# Antibody Fv designs against the bacterial protein B174

A lysine in a surface loop of B174 was the landmark of this binding site, with a methionine and an arginine close by. The binder was an antibody Fv, made of a VH and a VL chain. All structures and outcomes here were computed rather than measured, so every statement about binding is a prediction.

Target sequence: MPVGGKWVKVASADELSNCQVMGVEAMGIPVALYSVDGEVFATADMCSHGKARLSDGYLDELEIECPLHQGTFDIRTGAPVKAPCVVPVQSFPARIENSEVLVFIDE

Starting design: VH: EVQLVQSGAEVKKPGESLRISCKGSGYIFDYDYTEWVRQMPGKGLEWMGDIYAYFSFTNYSPSFQGHVTISADKSISTAYLQWSSLKASDTAMYYCARENFFLHFSLAYWGQGTLVTVSS VL: DIVMTQTPLSLPVTPGEPASISCKSSQSLLLGHHGRNLLTWYLQKPGQSPQLLIYWAKYRFSGVPDRFSGSGSGTDFTLKISRVEAEDVGVYYCQNIFGIIHTFGQGTKLEIK

Backbone model:
């Protein structure tokens, strides 16, 4: 766990569960949220391989497909999975607490 | 409030170098693109290119690729547009702009413009 | 590159009358499963920087009067002003925001007759 950051409330758990993928802002940082089987995950929303938002992409199991390139990232780690993606996106710790989605932002 | 403040007007001669700047405030500069737009006298808007400062990732319109360099200095929240050798045809107003996060790539915030005049 | 074509390029209007501006793209701007059209409209008033009017083809940006409306989908888009006022004078631009290269239309200069 990063030190010197804070957990930020960014969405309701019900809203995310209904839409599965959504973009939010956490302390001024664009973040994509994902819901899979009752678990939540978070990455940076800007694709590292093009001018596109991952929150506009397609979620398939634990991979988010960039809407521009069909490349994918692992939503747990931000690691690239399918070409043309080779540069990771930042991942953020995320959890549900009291029906709210929280994302950890390092200060 | 979000602001983009550009460097002042420039009068230059052909062949000279120039770097103009765009300083952002009221947001986290690193985590979105800064866009550059040219407007030649009496003409329309032309998208030139952009930079995502966190990765130093740049995109250029094909019309401007190789003719200008876009860069940024994250430590002072500033994007740059520069020429190594100006031409008279570079005479134009140059705007920087950025999107609103919730509007995805729609340019909600614009600098005041930097007029560049290149003449013999 | 996506080519954006605006018509007309010059639009003289009597105050109080409607105005309509067409913008056509060489490729569809519809973002597949989201149903969004990635098309933005701007107004540049004389001597000013451009200002955002309409995003995603049809939604008014904050503070834009409701006499402005956008419509269209895919490749054909329209900006309408229901009753033109003197403050509406300027050049209107559409912009494709699909993909990486975000091209502008040529502009439509709206003038009062």
């Amino acid at each position: 766990m990063p030190v010197g950051g804070k957990w930020v409330k960014v969405a309701s758990a019900d809203e995310l569960s209904n839409c599965q993928v959504m973009g939010v802002e956490a302390m001024g940082i664009p973040v994509a949220l994902y819901s899979v089987d009752g678990e939540v995950f978070a990455t940076a929303d800007m694709c590292s391989h093009g001018k596109a938002r991952l929150s506009d992409g397609y979620l398939d199991e634990l991979e988010i497909e960039c809407p521009l390139h069909q490349g994918t990232f692992d939503i747990r780690t931000g690691a690239p999975v399918k070409a043309p993606c080779v540069v990771p996106v930042q991942s953020f710790p995320a959890r549900i607490e009291n029906s709210e989605v929280l994302v950890f932002i390092d200060e | 409030e979000v602001q983009l403040v550009q460097s002042g007007a420039e009068v230059k001669k052909p062949g000279e170098s120039l770097r103009i700047s765009c300083k952002g405030s009221g947001y986290i500069f690193d985590y979105d693109y800064t866009e550059w737009v040219r407007q030649m006298p009496g003409k329309g808007l032309e998208w030139m290119g952009d930079i995502y400062a966190y990765f130093s990732f740049t995109n250029y319109s094909p019309s401007f690729q190789g003719h200008v360099t876009i860069s940024a200095d994250k430590s002072i929240s500033t994007a740059y547009l520069q020429w190594s050798s100006l031409k008279a045809s570079d005479t134009a107003m140059y705007y920087c702009a950025r999107e609103n996060f919730f509007l995805h790539f729609s340019l909600a915030y614009w600098g005041q413009g930097t007029l560049v005049t290149v003449s013999s | 590159d996506i080519v954006m074509t605006q018509t007309p390029l010059s639009l003289p209007v009597t105050p109080g009358e409607p105005a309509s501006i067409s913008c056509k793209s060489s490729q569809s701007l519809l973002l597949g499963h989201h149903g969004r059209n990635l098309l933005t409209w701007y107004l540049q008033k004389p001597g000013q920087s451009p200002q955002l009017l309409i995003y995603w083809a049809k939604y008014r940006f904050s503070g834009v009067p409701d006499r402005f409306s956008g419509s269209g989908s895919g490749t054909d888009f329209t900006l309408k002003i229901s009753r033109v006022e003197a403050e509406d004078v300027g050049v209107y631009y559409c912009q494709n925001i699909f993909g990486i290269i975000h091209t502008f239309g040529q502009g439509t200069k709206l003038e009062i007759k």

Numbering runs sequentially along each chain and follows no antibody scheme. Binder residues are marked VH or VL, and all others belong to the target.

At the start, the lysine, K51, formed salt bridges with VH E35 and VH D50, while VH Y33, VH F105 and VL H102 lay against it. VH Y33, VH Y52 and VH F105 covered M46, and VH E99 paired with R53. The first VL loop, CDR-L1, met the target around D56 and Y58. Each design was made from the best design so far and compared with it.

Design 1. VH Y to L at position 31, together with VH F to Y at position 55, made the modelled interaction stronger. In CDR-H1, the leucine rested on target I29 as the tyrosine had. In CDR-H2, the new tyrosine kept the contact with S48, reached V87 and hydrogen-bonded to the backbone of P88, which phenylalanine has no hydroxyl to do. Nearby, VH E99 switched from R53 to K51, VH E35 lost its salt bridge, and VH F101 moved from E25 toward D45 and M46. The added reach at VH 55 may have helped, but neither change was tested alone. Both were carried forward.

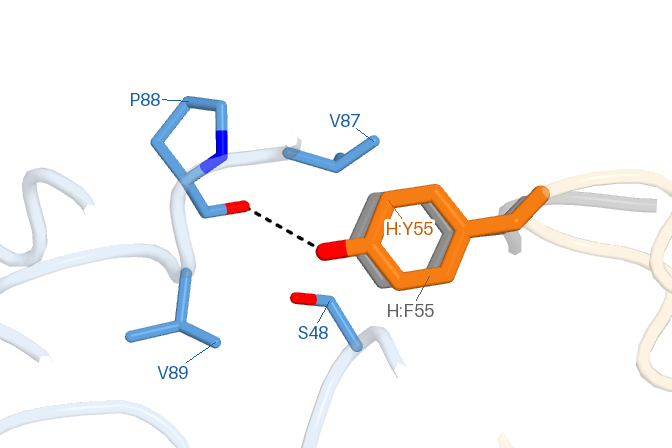
VH F to Y at position 55 beside target S48, V87 and P88, with the old side chain gray, the new one orange and the target's residues blue. In every panel, a dashed line is a polar contact in that particular model; the discussion ignores those that don't recur across predictions.

Design 2. VL G to R at position 32 left predicted binding about the same. The glycine, in CDR-L1, had only grazed target D56, whereas the arginine formed a salt bridge with E65. Surface ion pairs often gain little, because the partners must shed water and a long side chain must be held still, and that may have applied here. The glycine stayed.

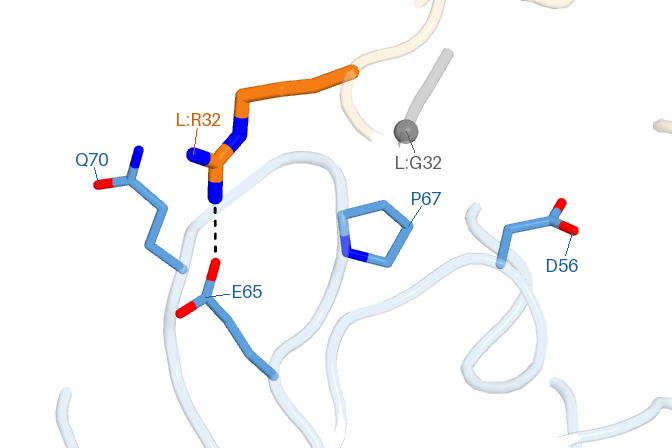
VL G to R at position 32, with target D56, E65, P67 and Q70.

Design 3. VH F to T at position 105 gave a far poorer predicted binder. The phenylalanine, in CDR-H3, had lain across target M46, K51 and A52. With threonine the complex could not be modelled reliably, so its contacts were unknown. A short, branched side chain probably could not fill the space that the ring had occupied at the centre of the site. The change was dropped.

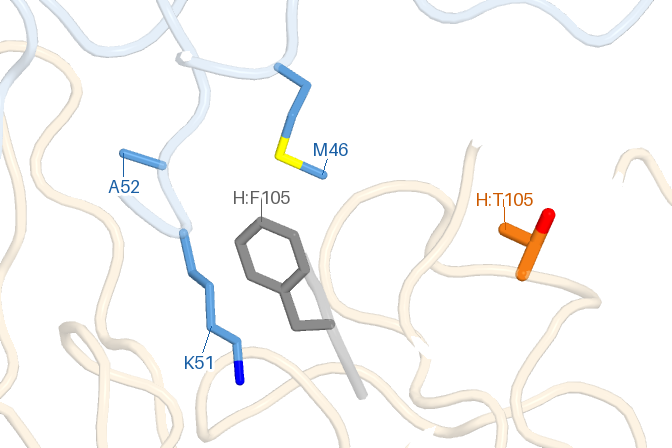
VH F to T at position 105, laid onto the earlier design's pose, with target M46, K51 and A52.

Design 4. VH F to D at position 101 and VL H to Y at position 34 were together predicted to be very harmful. VH F101 had touched target P30, D45, M46 and R53, while VL H34 had hydrogen-bonded to the backbone of S55 and leaned on D56. No trustworthy binding arrangement emerged for the variant. Placing a carboxylate against partly nonpolar surface and near D45 could have been costly, but the bulkier tyrosine might also have disturbed CDR-L1. Neither change was kept.

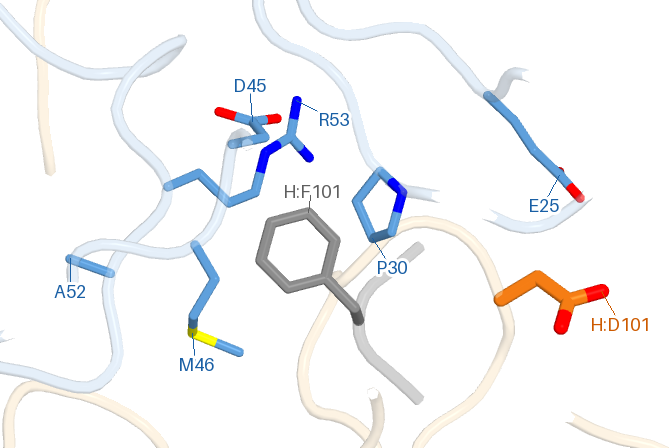
VH F to D at position 101, laid onto the earlier design's pose, with target P30, D45, M46 and R53.

Design 5. VH Y to T at position 52 with VL F to Y at position 98 made no clear difference to the modelled interaction. The threonine gave up the tyrosine's contact with target M46, and the new tyrosine in CDR-L3 only brushed L68. VH Y55 gained contact with M46 and C47, including a hydrogen bond to the M46 backbone, but left V87. VH F105 also lost touch with M46. The shift of VH Y55 may have made up for these losses. The best design so far stood.

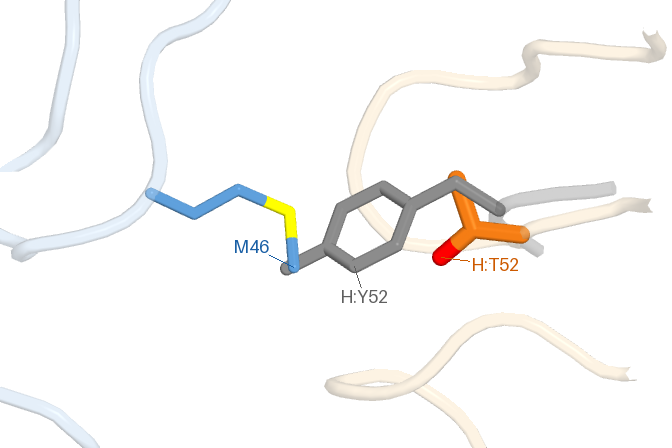
VH Y to T at position 52, with target M46.

Design 6. With VH F to Q at position 105, the modelled interaction got weaker. Glutamine hydrogen-bonded to the backbone of target K51 but did not reproduce the ring's packing on M46, K51 and A52. VH E35 regained its salt bridge to K51, while VL I100 and VL H102 lost their hydrogen bonds to it. The setback was smaller than with threonine, perhaps because glutamine was long enough to reach the target. Both results suggested that this spot needed a broad nonpolar face, and the phenylalanine remained.

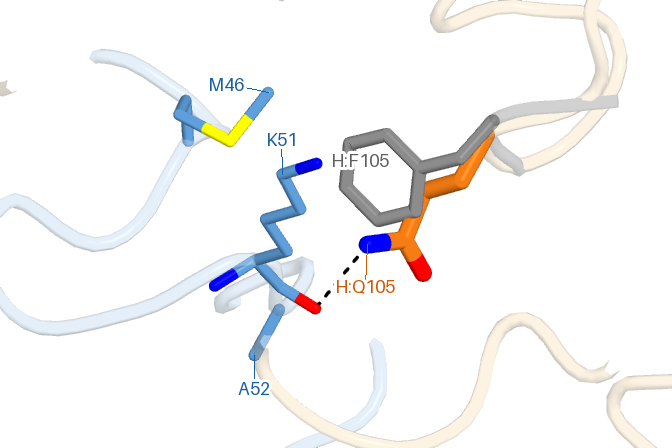
VH F to Q at position 105, with target M46, K51 and A52.

Design 7. VL I to D at position 100 produced a better predicted binder. The isoleucine, in CDR-L3, had hydrogen-bonded to target K51 through its own backbone. The aspartate instead formed a hydrogen bond to the backbone of K51, a job that suits a short side chain able to accept such bonds. Extra negative charge near the lysine may have contributed, although no salt bridge from the aspartate appeared. This single change was carried forward.

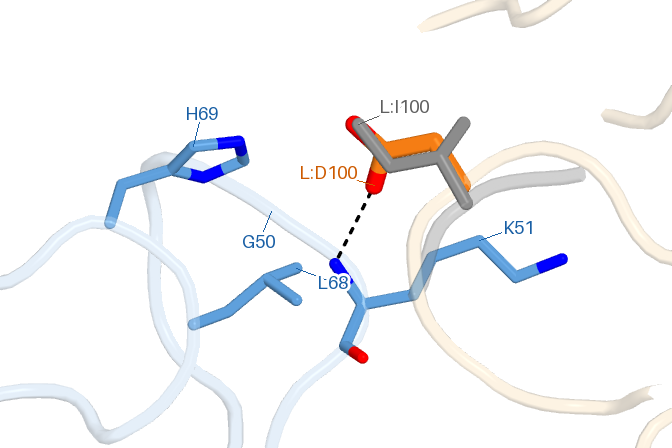
VL I to D at position 100, with target G50, K51, L68 and H69.

Design 8. VH L to Y at position 31 combined with VH H to N at position 104 weakened predicted binding. The restored tyrosine touched target P30 as well as I29, and the asparagine in CDR-H3 sat against R53 as the histidine had. No contact was lost, so the contacts did not explain the decline. The result was consistent with leucine being preferable at VH 31, but the asparagine could equally have been responsible. Both changes were discarded.

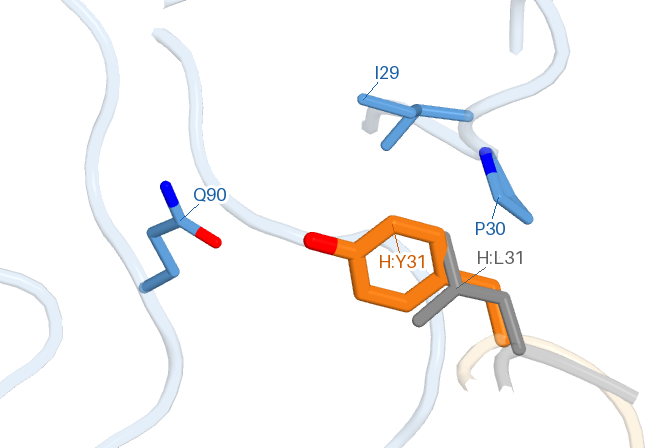
VH L to Y at position 31, with target I29, P30 and Q90.

Design 9. VH Y to F at position 55 plus VH F to Y at position 102 was predicted to be harmful. Either ring at VH 55 lay on target S48 and V87, and the earlier hydrogen bond to P88 was already missing from the best design so far. In CDR-H3, the tyrosine at VH 102 kept the contact with E25 but lost P30, and VL H102 lost its hydrogen bond to K51. Those losses may have mattered, though the cost could not be assigned to either change. The pair was not adopted.

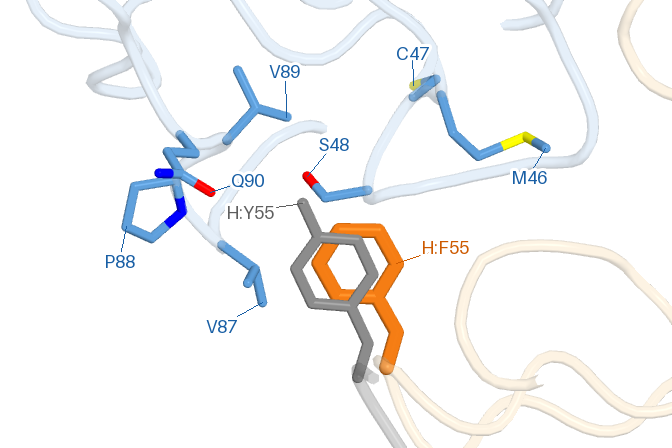
VH Y to F at position 55, with target S48, V87 and P88.

Design 10. The modelled interaction got stronger with VH F to I at position 101 and VH H to S at position 104. The isoleucine kept target P30 and picked up E25, leaving D45, M46 and R53. The serine only skimmed R53 and D56, where the histidine had rested on R53. Smaller side chains may have let CDR-H3 settle more comfortably, but the contacts offered no clear reason for the gain. An aromatic ring was evidently not required at VH 101. Both changes were carried forward.

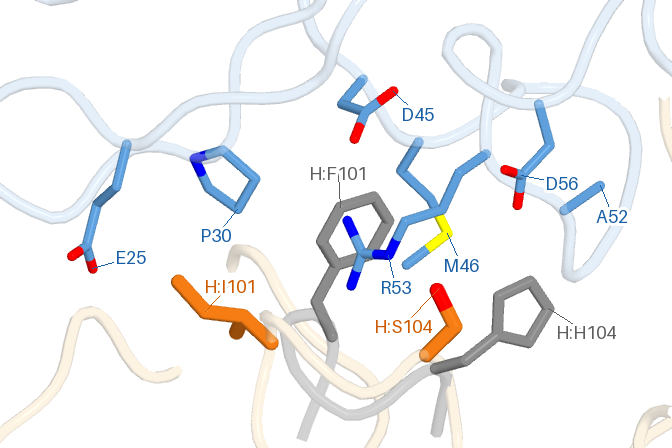
VH F to I at position 101 and VH H to S at position 104, with target E25, P30, M46, R53 and D56.

Design 11. VL L to V at position 30 and VL H to N at position 33 were jointly predicted to be helpful. Neither residue at VL 30 made lasting contact with the target. The asparagine preserved the histidine's hydrogen bonds to the backbones of target S55 and D56, along with its packing on D56 and Y58. It added a hydrogen bond to the G57 backbone, and the backbone of VL G32 gained one to Y58. A compact amide, able to both donate and accept, plausibly fitted this exposed backbone better, though the valine may have helped shape the loop. Both were kept.

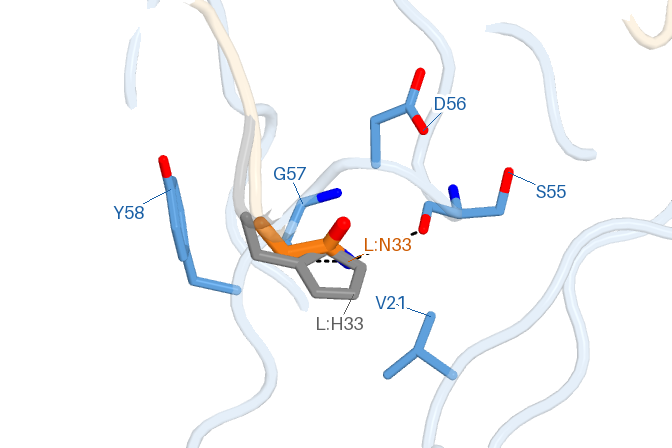
VL H to N at position 33, with target S55, D56, G57 and Y58.

Design 12. VL H to F at position 102 was predicted to be harmless, with no gain. Both rings lay against target K51, which suggested that a flat surface mattered more here than the histidine's polar atoms. VL N33 gained packing on G57, and VL F98 lost it on L68. The histidine was retained.

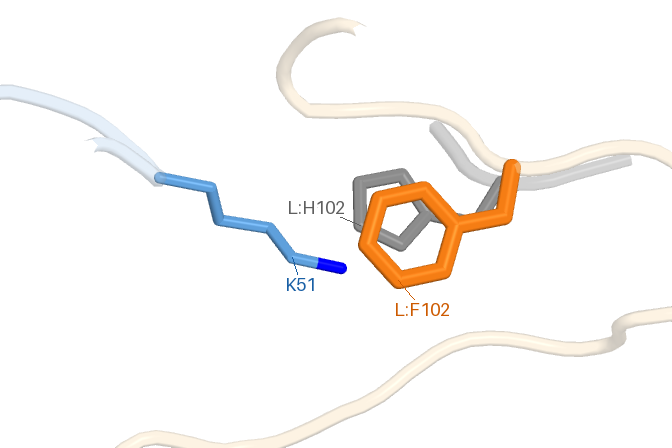
VL H to F at position 102, with target K51.

Design 13. After VH F to L at position 102, the modelled interaction was essentially unchanged. Leucine held on to target V24 but not E25, while VH F105 gained contact with R53 and VL N33 with G57. A smaller nonpolar side chain seemed sufficient here, but it brought no advantage and was not carried forward.

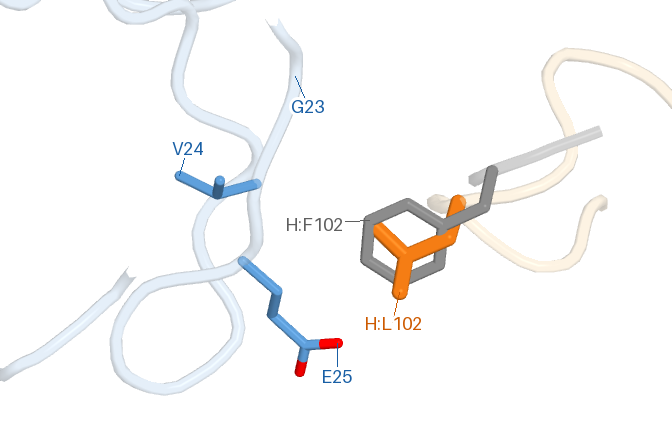
VH F to L at position 102, with target G23, V24 and E25.

Design 14. VH Y to E at position 55 with VH F to V at position 105 made the modelled interaction much weaker. The glutamate lost target S48 and scarcely reached V87, and the valine made no stable contact in place of those with M46, K51 and A52. VH L103 gained E25, but VH I28 left G28, VH I101 left P30, and VL G32 lost its hydrogen bond to Y58. Valine resembles threonine in shape, so the result fitted a need for bulk at VH 105 as well as nonpolar character. The glutamate may have added to the damage. Both changes were rejected.

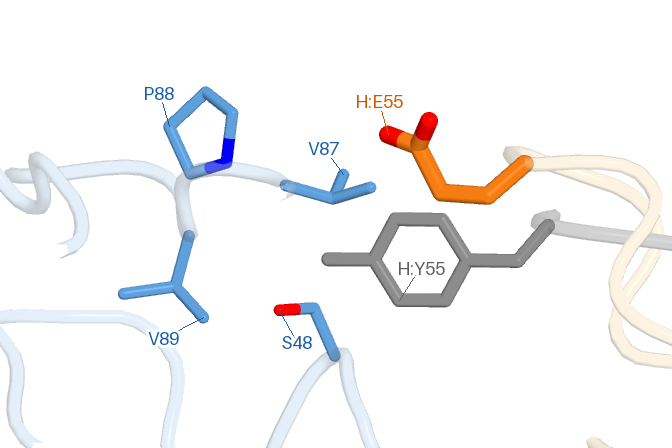
VH Y to E at position 55, with target S48, V87, P88 and V89.

Design 15. VH I to P at position 28 and VH S to N at position 104 yielded a poorer predicted binder. The isoleucine had rested on target G28, which the proline hardly reached, and proline may also have constrained the CDR-H1 backbone. The asparagine formed new hydrogen bonds to R53 and D56, yet the design still lost ground. Asparagine at VH 104 had also featured in design 8, but it was never tested alone. Neither change was kept.

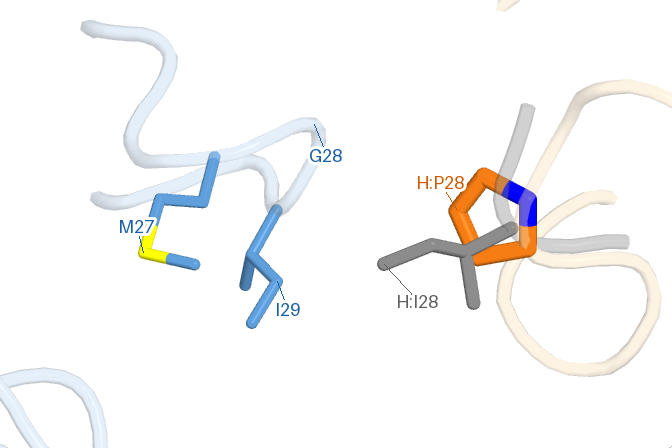
VH I to P at position 28, with target M27, G28 and I29.

Design 11 was the best overall, a far better predicted binder than the start, with a confidently modelled interface. It carried VH L31, Y55, I101 and S104, and VL V30, N33 and D100.

Final design: VH: EVQLVQSGAEVKKPGESLRISCKGSGYIFDLDYTEWVRQMPGKGLEWMGDIYAYYSFTNYSPSFQGHVTISADKSISTAYLQWSSLKASDTAMYYCARENIFLSFSLAYWGQGTLVTVSS VL: DIVMTQTPLSLPVTPGEPASISCKSSQSLVLGNHGRNLLTWYLQKPGQSPQLLIYWAKYRFSGVPDRFSGSGSGTDFTLKISRVEAEDVGVYYCQNIFGDIHTFGQGTKLEIK

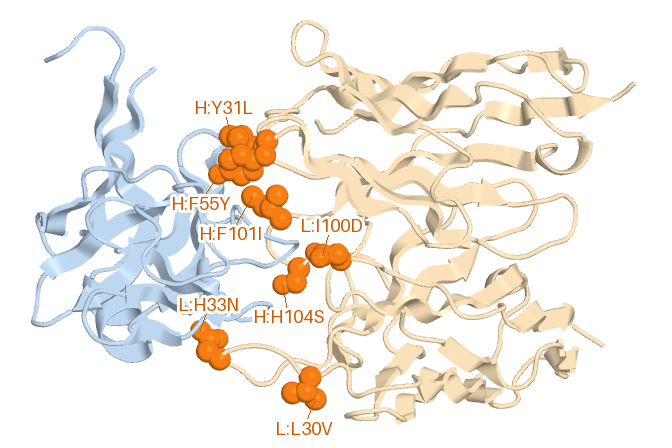
The whole final complex, with the target pale blue, the binder pale orange and the side chains that differ from the start as orange spheres.

The predictions favored a binder that surrounded target K51 with acids and rings. The clearest requirement was a large nonpolar side chain at VH 105, where phenylalanine covered M46, K51 and A52. Aspartate at VL 100, bonded to the K51 backbone, was the only change predicted to help on its own. VH Y33, the K51 salt bridges from VH E35 and D50, and the pairings of VH E99 with R53 and VL R36 with D56 all featured in the final model, but those residues were never varied.

Around that centre, the models favored tyrosine at VH 55 over S48 and V87, and asparagine at VL 33 along the backbone from S55 to G57. Nonpolar side chains at VH 28, 31, 101 and 102 suited the stretch from V24 to P30, alongside a small serine at VH 104. Most of these preferences came from paired changes and were less certain. Either histidine or phenylalanine served at VL 102, and either phenylalanine or leucine at VH 102.

The predictions argued against small or polar replacements at VH 105 and, more tentatively, against acids at VH 55 or 101, proline at VH 28 and asparagine at VH 104. They also gave no reason to chase extra salt bridges or hydrogen bonds for their own sake, least of all at the expense of packing.